Side-chain swaps in a minibinder against Actinoplanes nitroreductase

The target is a nitroreductase from Actinoplanes: MNLVQATTPTVVKLAGRRWSPWAVVHHRGRKTGRDLAVPVVVMATPTEFVINLPWGPTTNWVRNVQAAGACTITWKGADHRATAPRILSEAEARPYYSRLSWTIARRFFPADAWLLLHRTP

The starting design is a minibinder of 77 residues: SEDEEEEEEKLFKAIVRALEELLKKKGFEIDKEVASKVKQAAMAIINLIDESGGKLDPDDVKELLKKIVKSIIEEDQ

In silico complex, binder last:
């Protein structure tokens, strides 16, 4: 589920906190230049974030991140610089998921695309 | 296997049910928009279970469910 259309200030306030399961993607509007925020669920490795895109890669926040080539992700109480956005196919995304998380994602959050970001200190 | 997939799906549905029951106890109706938020929150809890290697403290899960429910209720106001 892409949370962009469903987000409010309250959900954004909870996302990214140390105890929270949500992350916040901070992105900038291509046309307005305004700083924007969307809560997402990330799959994380030490060097990567992967985000499923049930609404596809053409939503505003995804396009903003791709145009900028980078964003800040607030996750687990810290800000992470995230770079080199790339859209992944299902086969490319699969290894980032455990069996449990993949079963749930495939069944309840079908998507044809994922966003990969590299995280840097 | 199909049996393992069924158990995994049951876990997800149980988390969804737990969130919905907490909302209902607060007198909150589950419309389409709220159901979508509940579904996303349940996926996030699944990810936390994965990160813990399946050993997430039940008391921490309960507190997280309560915080999520509060957030959904406050958002509707």
């Amino acid at each position: 589920m892409n949370l962009v259309q469903a987000t409010t200030p309250t959900v954004v306030k909870l996302a990214g906190r140390r105890w929270s399961p949500w992350a916040v993607v901070h992105h900038r509007g291509r046309k307005t230049g305004r700083d924007l925020a969307v809560p997402v669920v990330v799959m994380a490795t030490p060097t990567e974030f992967v985000i499923n895109l049930p609404w596809g890669p053409t939503t505003n926040w995804v396009r903003n991140v791709q145009a900028a080539g980078a964003c800040t992700i607030t996750w687990k109480g810290a800000d992470h610089r995230a770079t080199a956005p790339r859209i992944l196919s299902e086969a490319e995304a699969r290894p980032y998921y455990s069996r449990l998380s993949w079963t749930i994602a495939r069944r309840f959050f079908p998507a044809d695309a994922w966003l990969l970001l590299h995280r840097t200190p | 296997s199909e049996d393992e997939e069924e158990e995994e799906e049951k876990l997800f549905k149980a988390i969804v049910r737990a969130l919905e029951e907490l909302l209902k106890k607060k007198g909150f109706e589950i419309d389409k928009e709220v159901a979508s938020k509940v579904k996303q929150a349940a996926m996030a809890i699944i990810n936390l279970i994965d990160e813990s290697g399946g050993k997430l403290d039940p008391d921490d899960v309960k507190e997280l469910l309560k915080k999520i429910v509060k957030s959904i209720i406050e958002e509707d106001q």

Every structure and binding outcome here comes from computation, and none has been measured.

Where Phe12→Ile + Lys67→Met is made in the starting binder, its predicted affinity falls steeply. In this parent design, Phe12 on helix 1 nestles against the target's Ile104, Phe108 and Phe109, while Lys67 on helix 3 lies against target Trp19. The variant cannot be placed reliably on the target. Isoleucine may be a poor substitute for a ring in that aromatic patch, although either swap could be responsible. The parent is kept.

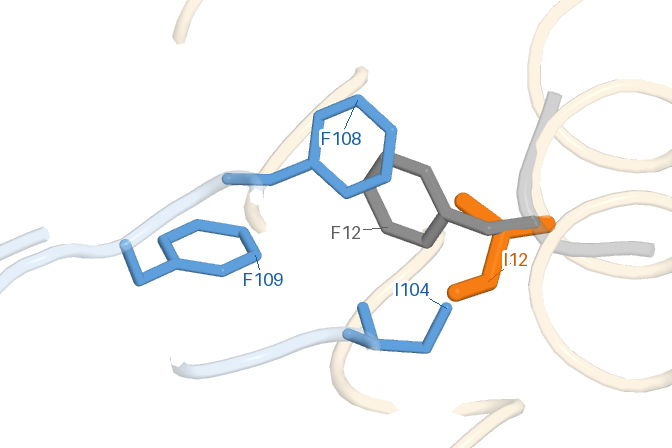
Phe12→Ile is laid onto the parent's pose beside target Ile104, Phe108 and Phe109, with the old side chain gray, the new one orange and target residues blue. Here and below, any dashes link polar atoms that lie close in one sampled model; some don't hold up in repeat predictions, and the text doesn't count them.

If the binder is edited by Asp50→Val + Leu64→Met, it is predicted to bind much less strongly. Asp50, on helix 2, hydrogen-bonds to the target's Ser98 and Ser101 and touches its Leu100, and binder Leu64 rests on target Trp19. No dependable complex emerges, and the variant is dropped. A valine side chain cannot accept hydrogen bonds from the serines, which is a plausible cause, though the methionine may contribute.

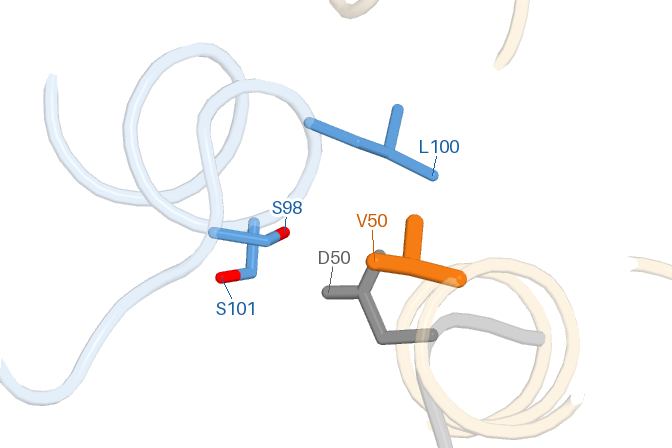
Asp50→Val is overlaid on the parent's pose near target Ser98, Leu100 and Ser101.

Assuming the binder acquires Glu8→Met + Ser36→Asn + Lys39→Ile + Met43→Thr, the modelled complex is far less stable. In the parent, Glu8 forms a salt bridge with target Arg99, Lys39 hydrogen-bonds to the backbone of target Phe108, and Met43 sits against target Ser101, Ile104 and Phe109. Binder Ser36 only grazes the target. Losing the charged groups and shortening a hydrophobic side chain probably removes too much at once. The variant has no clear binding position, and the parent stays.

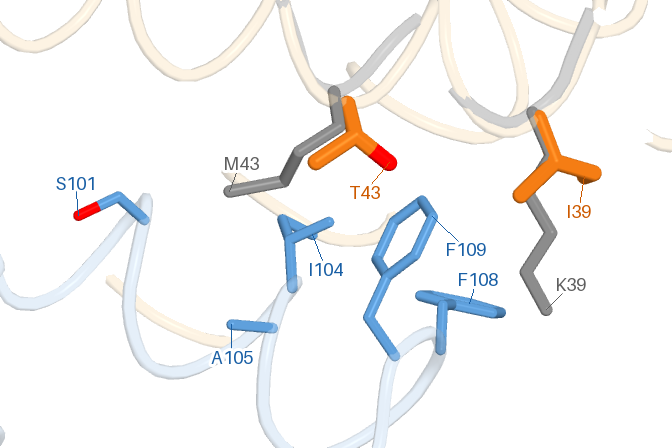
Met43→Thr and Lys39→Ile are overlaid on the parent's pose near target Ser101, Ile104, Phe108 and Phe109.

Glu8→Asp + Ile68→Phe is predicted to be an improvement. The shorter Asp8 keeps the salt bridge to target Arg99 and still meets target Leu100 and Thr103. On helix 3, Ile68 hardly reaches target Trp22, whereas Phe68 lies against target Trp19 and Pro21. Elsewhere, binder Glu4 loses its bridge to Arg99 and binder Ala41 leaves Trp22. The gain cannot be assigned to either swap alone, and both pass into the new parent.

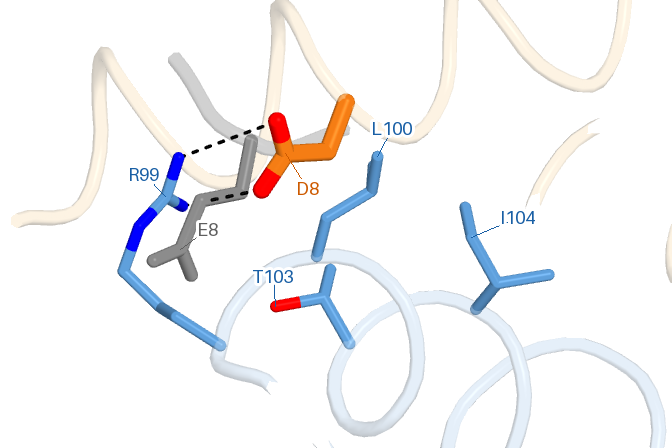
Glu8→Asp is shown with target Arg99, Leu100, Thr103 and Ile104.

With Asp8→His + Ala44→Gly + Ile49→Thr + Phe68→His, the binder's computed affinity drops. His8 still touches target Leu100 and Thr103 but makes no salt bridge to Arg99, although binder Glu4 regains one. Gly44 nearly loses alanine's contact with target Pro21, and Thr49 gives up a marginal one with Leu100. His68 keeps the phenylalanine's partners. The missing acid and thinner packing are likely causes, and the parent is retained.

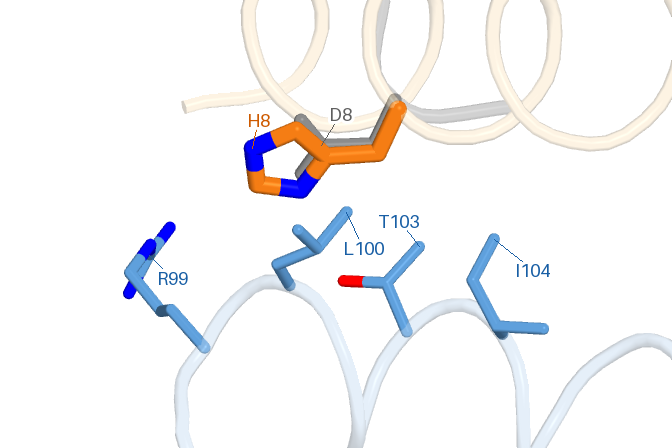
Asp8→His is shown beside target Arg99, Leu100, Thr103 and Ile104.

If the binder is edited by Asp8→Gly alone, it is expected to bind far less strongly. Glycine has no side chain to pair with target Arg99 or cover target Leu100 and Thr103, and no convincing complex is found. Its flexibility may also loosen helix 1, so the loss need not be purely a matter of charge. Asp8 stays.

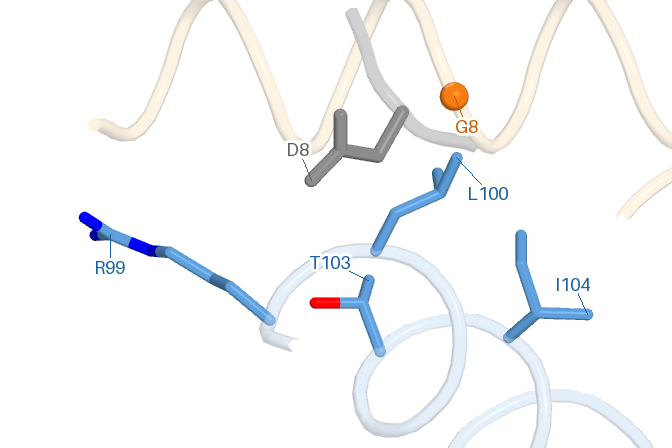
Asp8→Gly is shown facing target Arg99, Leu100, Thr103 and Ile104.

Assuming the binder acquires Asn47→Arg, the predicted complex is less stable. Old and new side chains both reach from helix 2 to the target's Met43. Binder Glu4 even gains a salt bridge to target Arg99, and binder Lys39 gains contact with target Phe108. The contacts do not explain this loss, and the swap is discarded.

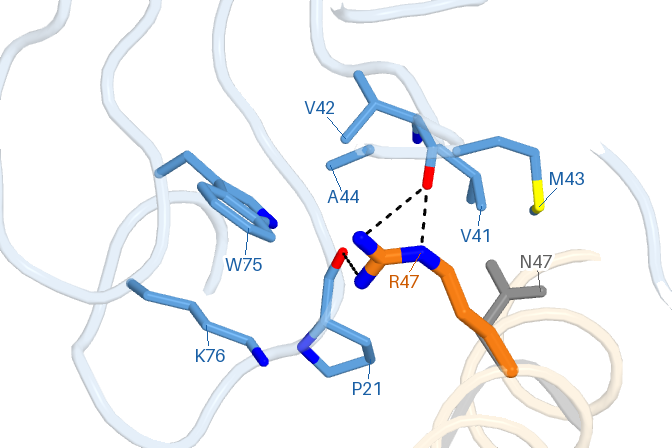
Asn47→Arg is shown near target Val41, Val42, Met43 and Lys76, with the parent laid onto the variant's pose.

Glu9→Val + Glu75→Ala is likely an improvement in modelled binding. Both positions keep their partners: Val9 lies against target Arg107 and Phe108, and Ala75 against target Trp22. Nonpolar side chains may suit these aromatic neighbours better than glutamates, which are costly to shield from water. Binder Glu6 also gains a salt bridge to Arg107, and binder Asn47 a hydrogen bond to the backbone of target Val42. This variant becomes the parent.

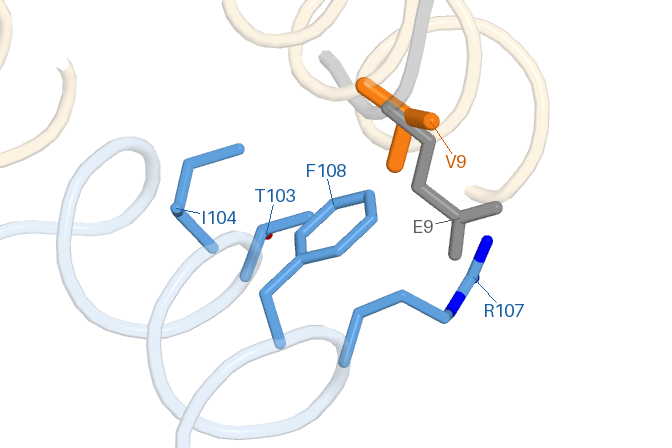
Glu9→Val is shown with target Thr103, Ile104, Arg107 and Phe108.

Where Val9→His is made, predicted affinity is roughly preserved. Histidine keeps the contacts with target Arg107 and Phe108 and adds target Thr103, but the binder shifts and its Glu6 loses the bridge to Arg107. These effects may cancel, and Val9 is kept.

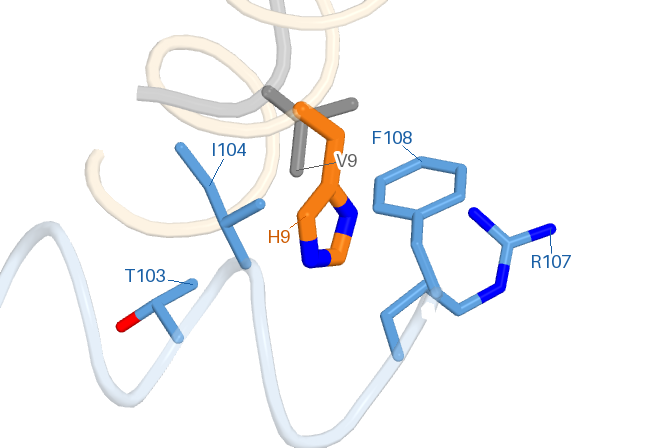
Val9→His is shown beside target Thr103, Ile104, Arg107 and Phe108.

If the binder is edited by Phe68→Ala, it is predicted to bind more strongly. Alanine gives up target Pro21 but still touches target Trp19. Meanwhile Leu48 and Glu51, on the binder's helix 2, gain contacts with target Ala15 and Leu14 respectively. Removing the ring apparently lets the neighbouring helix settle against the target, suggesting that a side chain can make contacts of its own while obstructing others. Ala68 is carried forward.

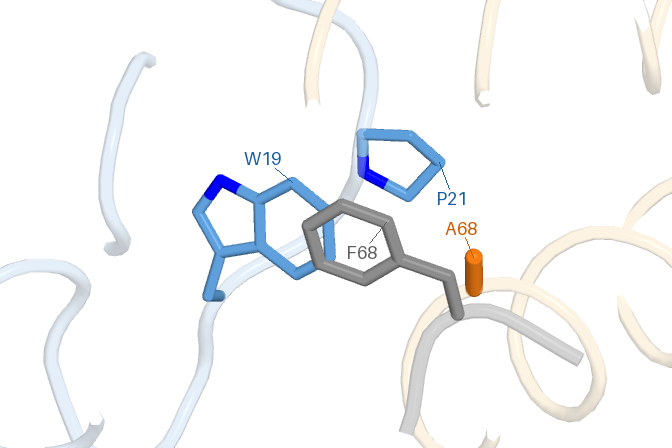
Phe68→Ala is shown with target Trp19 and Pro21.

Assuming the binder acquires Leu11→Phe + Gln40→Glu + Met43→Phe + Leu64→Val, the computed complex is less stable. Phe11 meets target Leu100 as leucine does. Glu40 trades packing against target Trp22 and Val41 for a hydrogen bond to Trp22 and contact with target Phe109. Phe43 adds target Met1 and Ala105, while the shorter Val64 loses target Val11. Elsewhere, binder Phe12 parts from Phe109, and binder Lys39 and Asn47 lose their hydrogen bonds to the target backbone. These losses may outweigh the gains, but no single swap can be blamed. The parent stands.

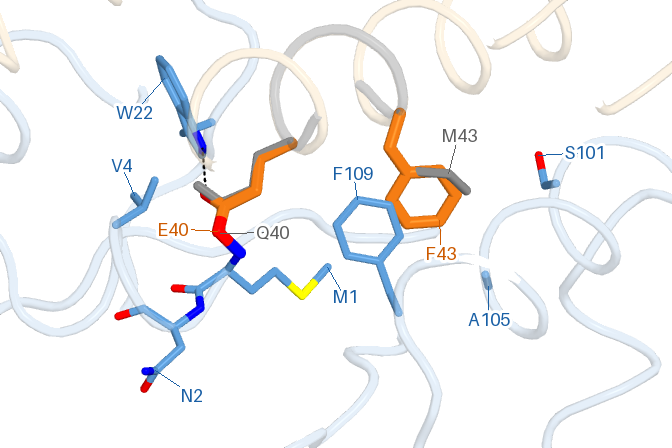
Met43→Phe and Gln40→Glu are shown near target Met1, Trp22, Ala105 and Phe109, with the parent laid onto the variant's pose.

Glu5→Tyr + Ala44→Met + Glu51→Leu + Leu64→Ile is predicted to be a major setback. Despite their bulk, Tyr5 and Met44 merely keep their respective target partners, Thr103 and Pro21. Leu51 loses glutamate's salt bridge to target Lys76 and its contact with target Leu14, and Ile64 no longer reaches target Val11. Binder Leu48 also comes away from target Ala15 and Trp19. The lost charge pair and looser packing plausibly share the blame, and none of the swaps is kept.

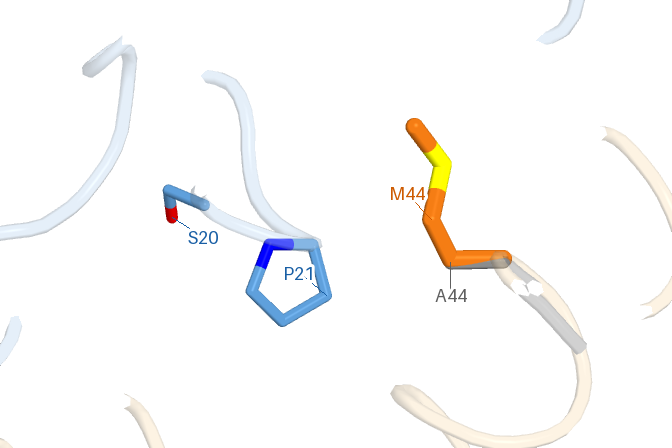
Ala44→Met is shown beside target Ser20 and Pro21, with the parent laid onto the variant's pose.

Where Lys37→Ile + Ala41→Phe + Met43→Phe + Asp76→Phe is made, the binder's predicted affinity climbs. Ile37 keeps target Trp22 and adds its Thr10 and Val11. Phe41 extends beyond target Pro21 to Leu14 and Trp19. Phe43 stays against target Ser101, Ile104 and Phe109, exchanging Val41 for Ala105 and the target's own Met43. Phe76 reaches target Thr10, where aspartate has no lasting contact.

Binder Glu33 also gains a hydrogen bond to target Thr8, though binder Lys39 and Asn47 lose theirs to the target backbone. Broader hydrophobic coverage probably drives the gain. The credit belongs to the group, particularly as Phe43 also appears in an earlier variant that fared worse than its parent. All four swaps enter the new parent.

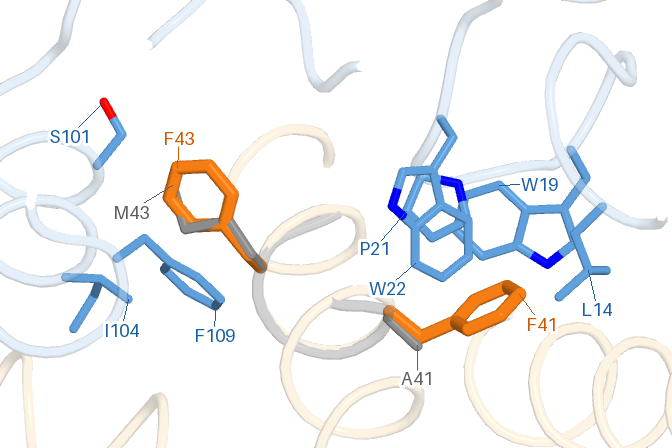
Met43→Phe and Ala41→Phe are shown among target Leu14, Trp19, Pro21, Ile104 and Phe109, with the parent laid onto the variant's pose.

If the binder is edited by Ala44→Arg + Ala68→Phe, it is expected to bind about as strongly as before. Arg44 keeps target Pro21, loses target Trp19 and brings its positive charge near target Lys76. Phe68 touches Trp19 just as alanine does. Binder Phe41 and Ile45 both leave Trp19, and Phe41 picks up target Trp22. The contacts do not make clear why this costs so little. The parent is unchanged.

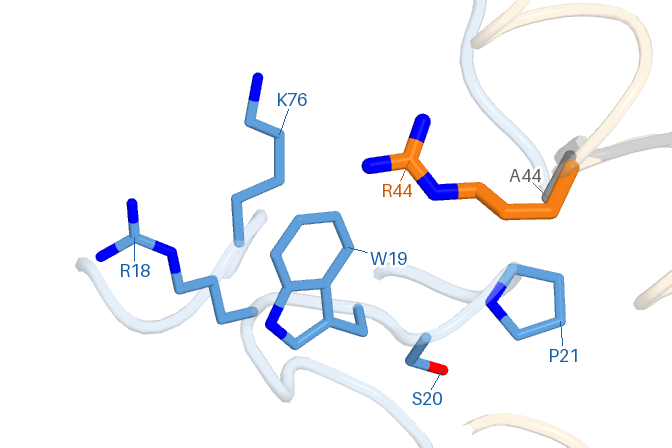
Ala44→Arg is shown with target Arg18, Trp19, Pro21 and Lys76.

Assuming the binder acquires Ala68→Phe by itself, the modelled complex is less stable. The ring reaches target Leu14 and Trp22 as well as Trp19, and some contacts appear elsewhere, including the bridge from binder Glu4 to target Arg99. However, binder Glu33 loses its hold on target Thr8, and binder Ile37 leaves target Thr10. Bulk here again seems to disturb the seating of helix 2, and Ala68 remains.

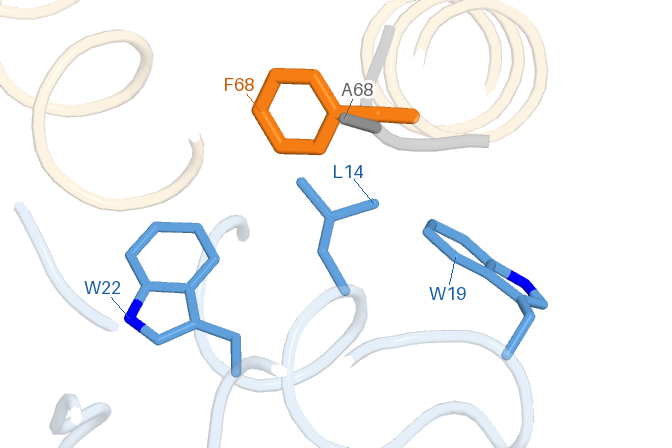
Ala68→Phe is shown among target Leu14, Trp19 and Trp22, with the parent laid onto the variant's pose.

Lys62→Ala + Ala68→Phe is likely a large setback for predicted binding. The contacts change as they do with Phe68 alone, including the losses at target Thr8 and Thr10. Neither lysine nor alanine at binder position 62 touches the target consistently, so the interface does not explain the steeper decline. Lys62 might help support the binder's own fold. The parent is kept.

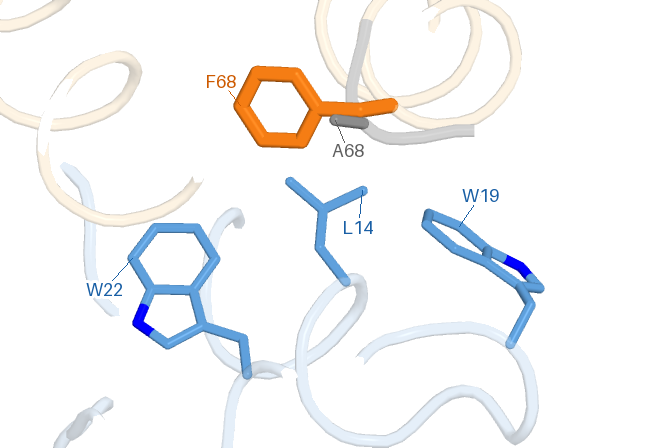
Ala68→Phe in the double variant is shown near target Leu14, Trp19 and Trp22, with the parent laid onto the variant's pose.

Where Ser36→Gln is made, computed affinity is essentially preserved. Ser36, on helix 2, has no regular partner on the target, and the longer glutamine only brushes target Leu3, while binder Ile37 loses target Val11. The position appears peripheral, and the swap is not adopted.

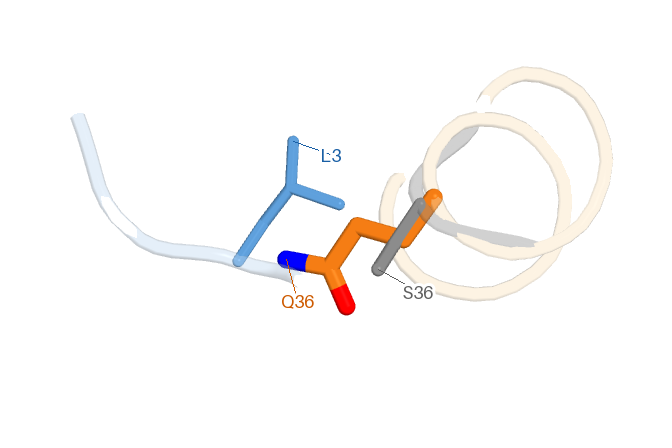
Ser36→Gln is shown beside target Leu3.

The best design carries Glu8→Asp + Glu9→Val + Lys37→Ile + Ala41→Phe + Met43→Phe + Ile68→Ala + Glu75→Ala + Asp76→Phe. It is predicted to bind far better than the starting design, and its interface is modelled with confidence.

Its sequence is: SEDEEEEDVKLFKAIVRALEELLKKKGFEIDKEVASIVKQFAFAIINLIDESGGKLDPDDVKELLKKAVKSIIEAFQ

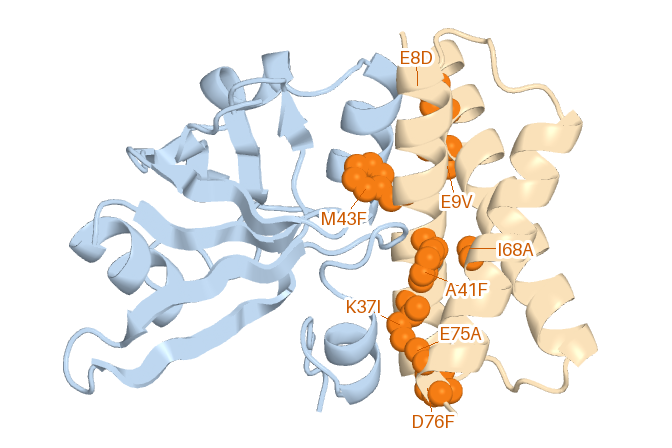
The whole final complex is shown with the target pale blue, the binder pale orange and the side chains that differ from the start as orange spheres.

Against this target, the predictions favor a binder that covers two hydrophobic patches. On the patch formed by target Ile104, Phe108 and Phe109, they favor rings at binder positions 12 and 43, flanked by valine or histidine at 9. On the patch running from target Thr10 and Val11 through Leu14 to Trp19, Pro21 and Trp22, they favor large nonpolar side chains at binder positions 37, 41 and 76, with alanines at 44, 68 and 75. Most of these preferences come from grouped swaps, but single swaps in both directions support alanine over phenylalanine at 68.

Around those patches, the predictions favor acids: binder Asp8 paired with target Arg99, binder Asp50 bonded to target Ser98 and, though never tested by a swap, binder Glu6 and Glu33 facing target Arg107 and Thr8. They argue against removing the acid at binder position 8, placing arginine at 47 or restoring the ring at 68 and, less directly, against replacing binder Phe12, Asp50, Glu51 or Lys62. Added bulk appears most useful where it extends hydrophobic coverage while leaving helix 2 seated on the target.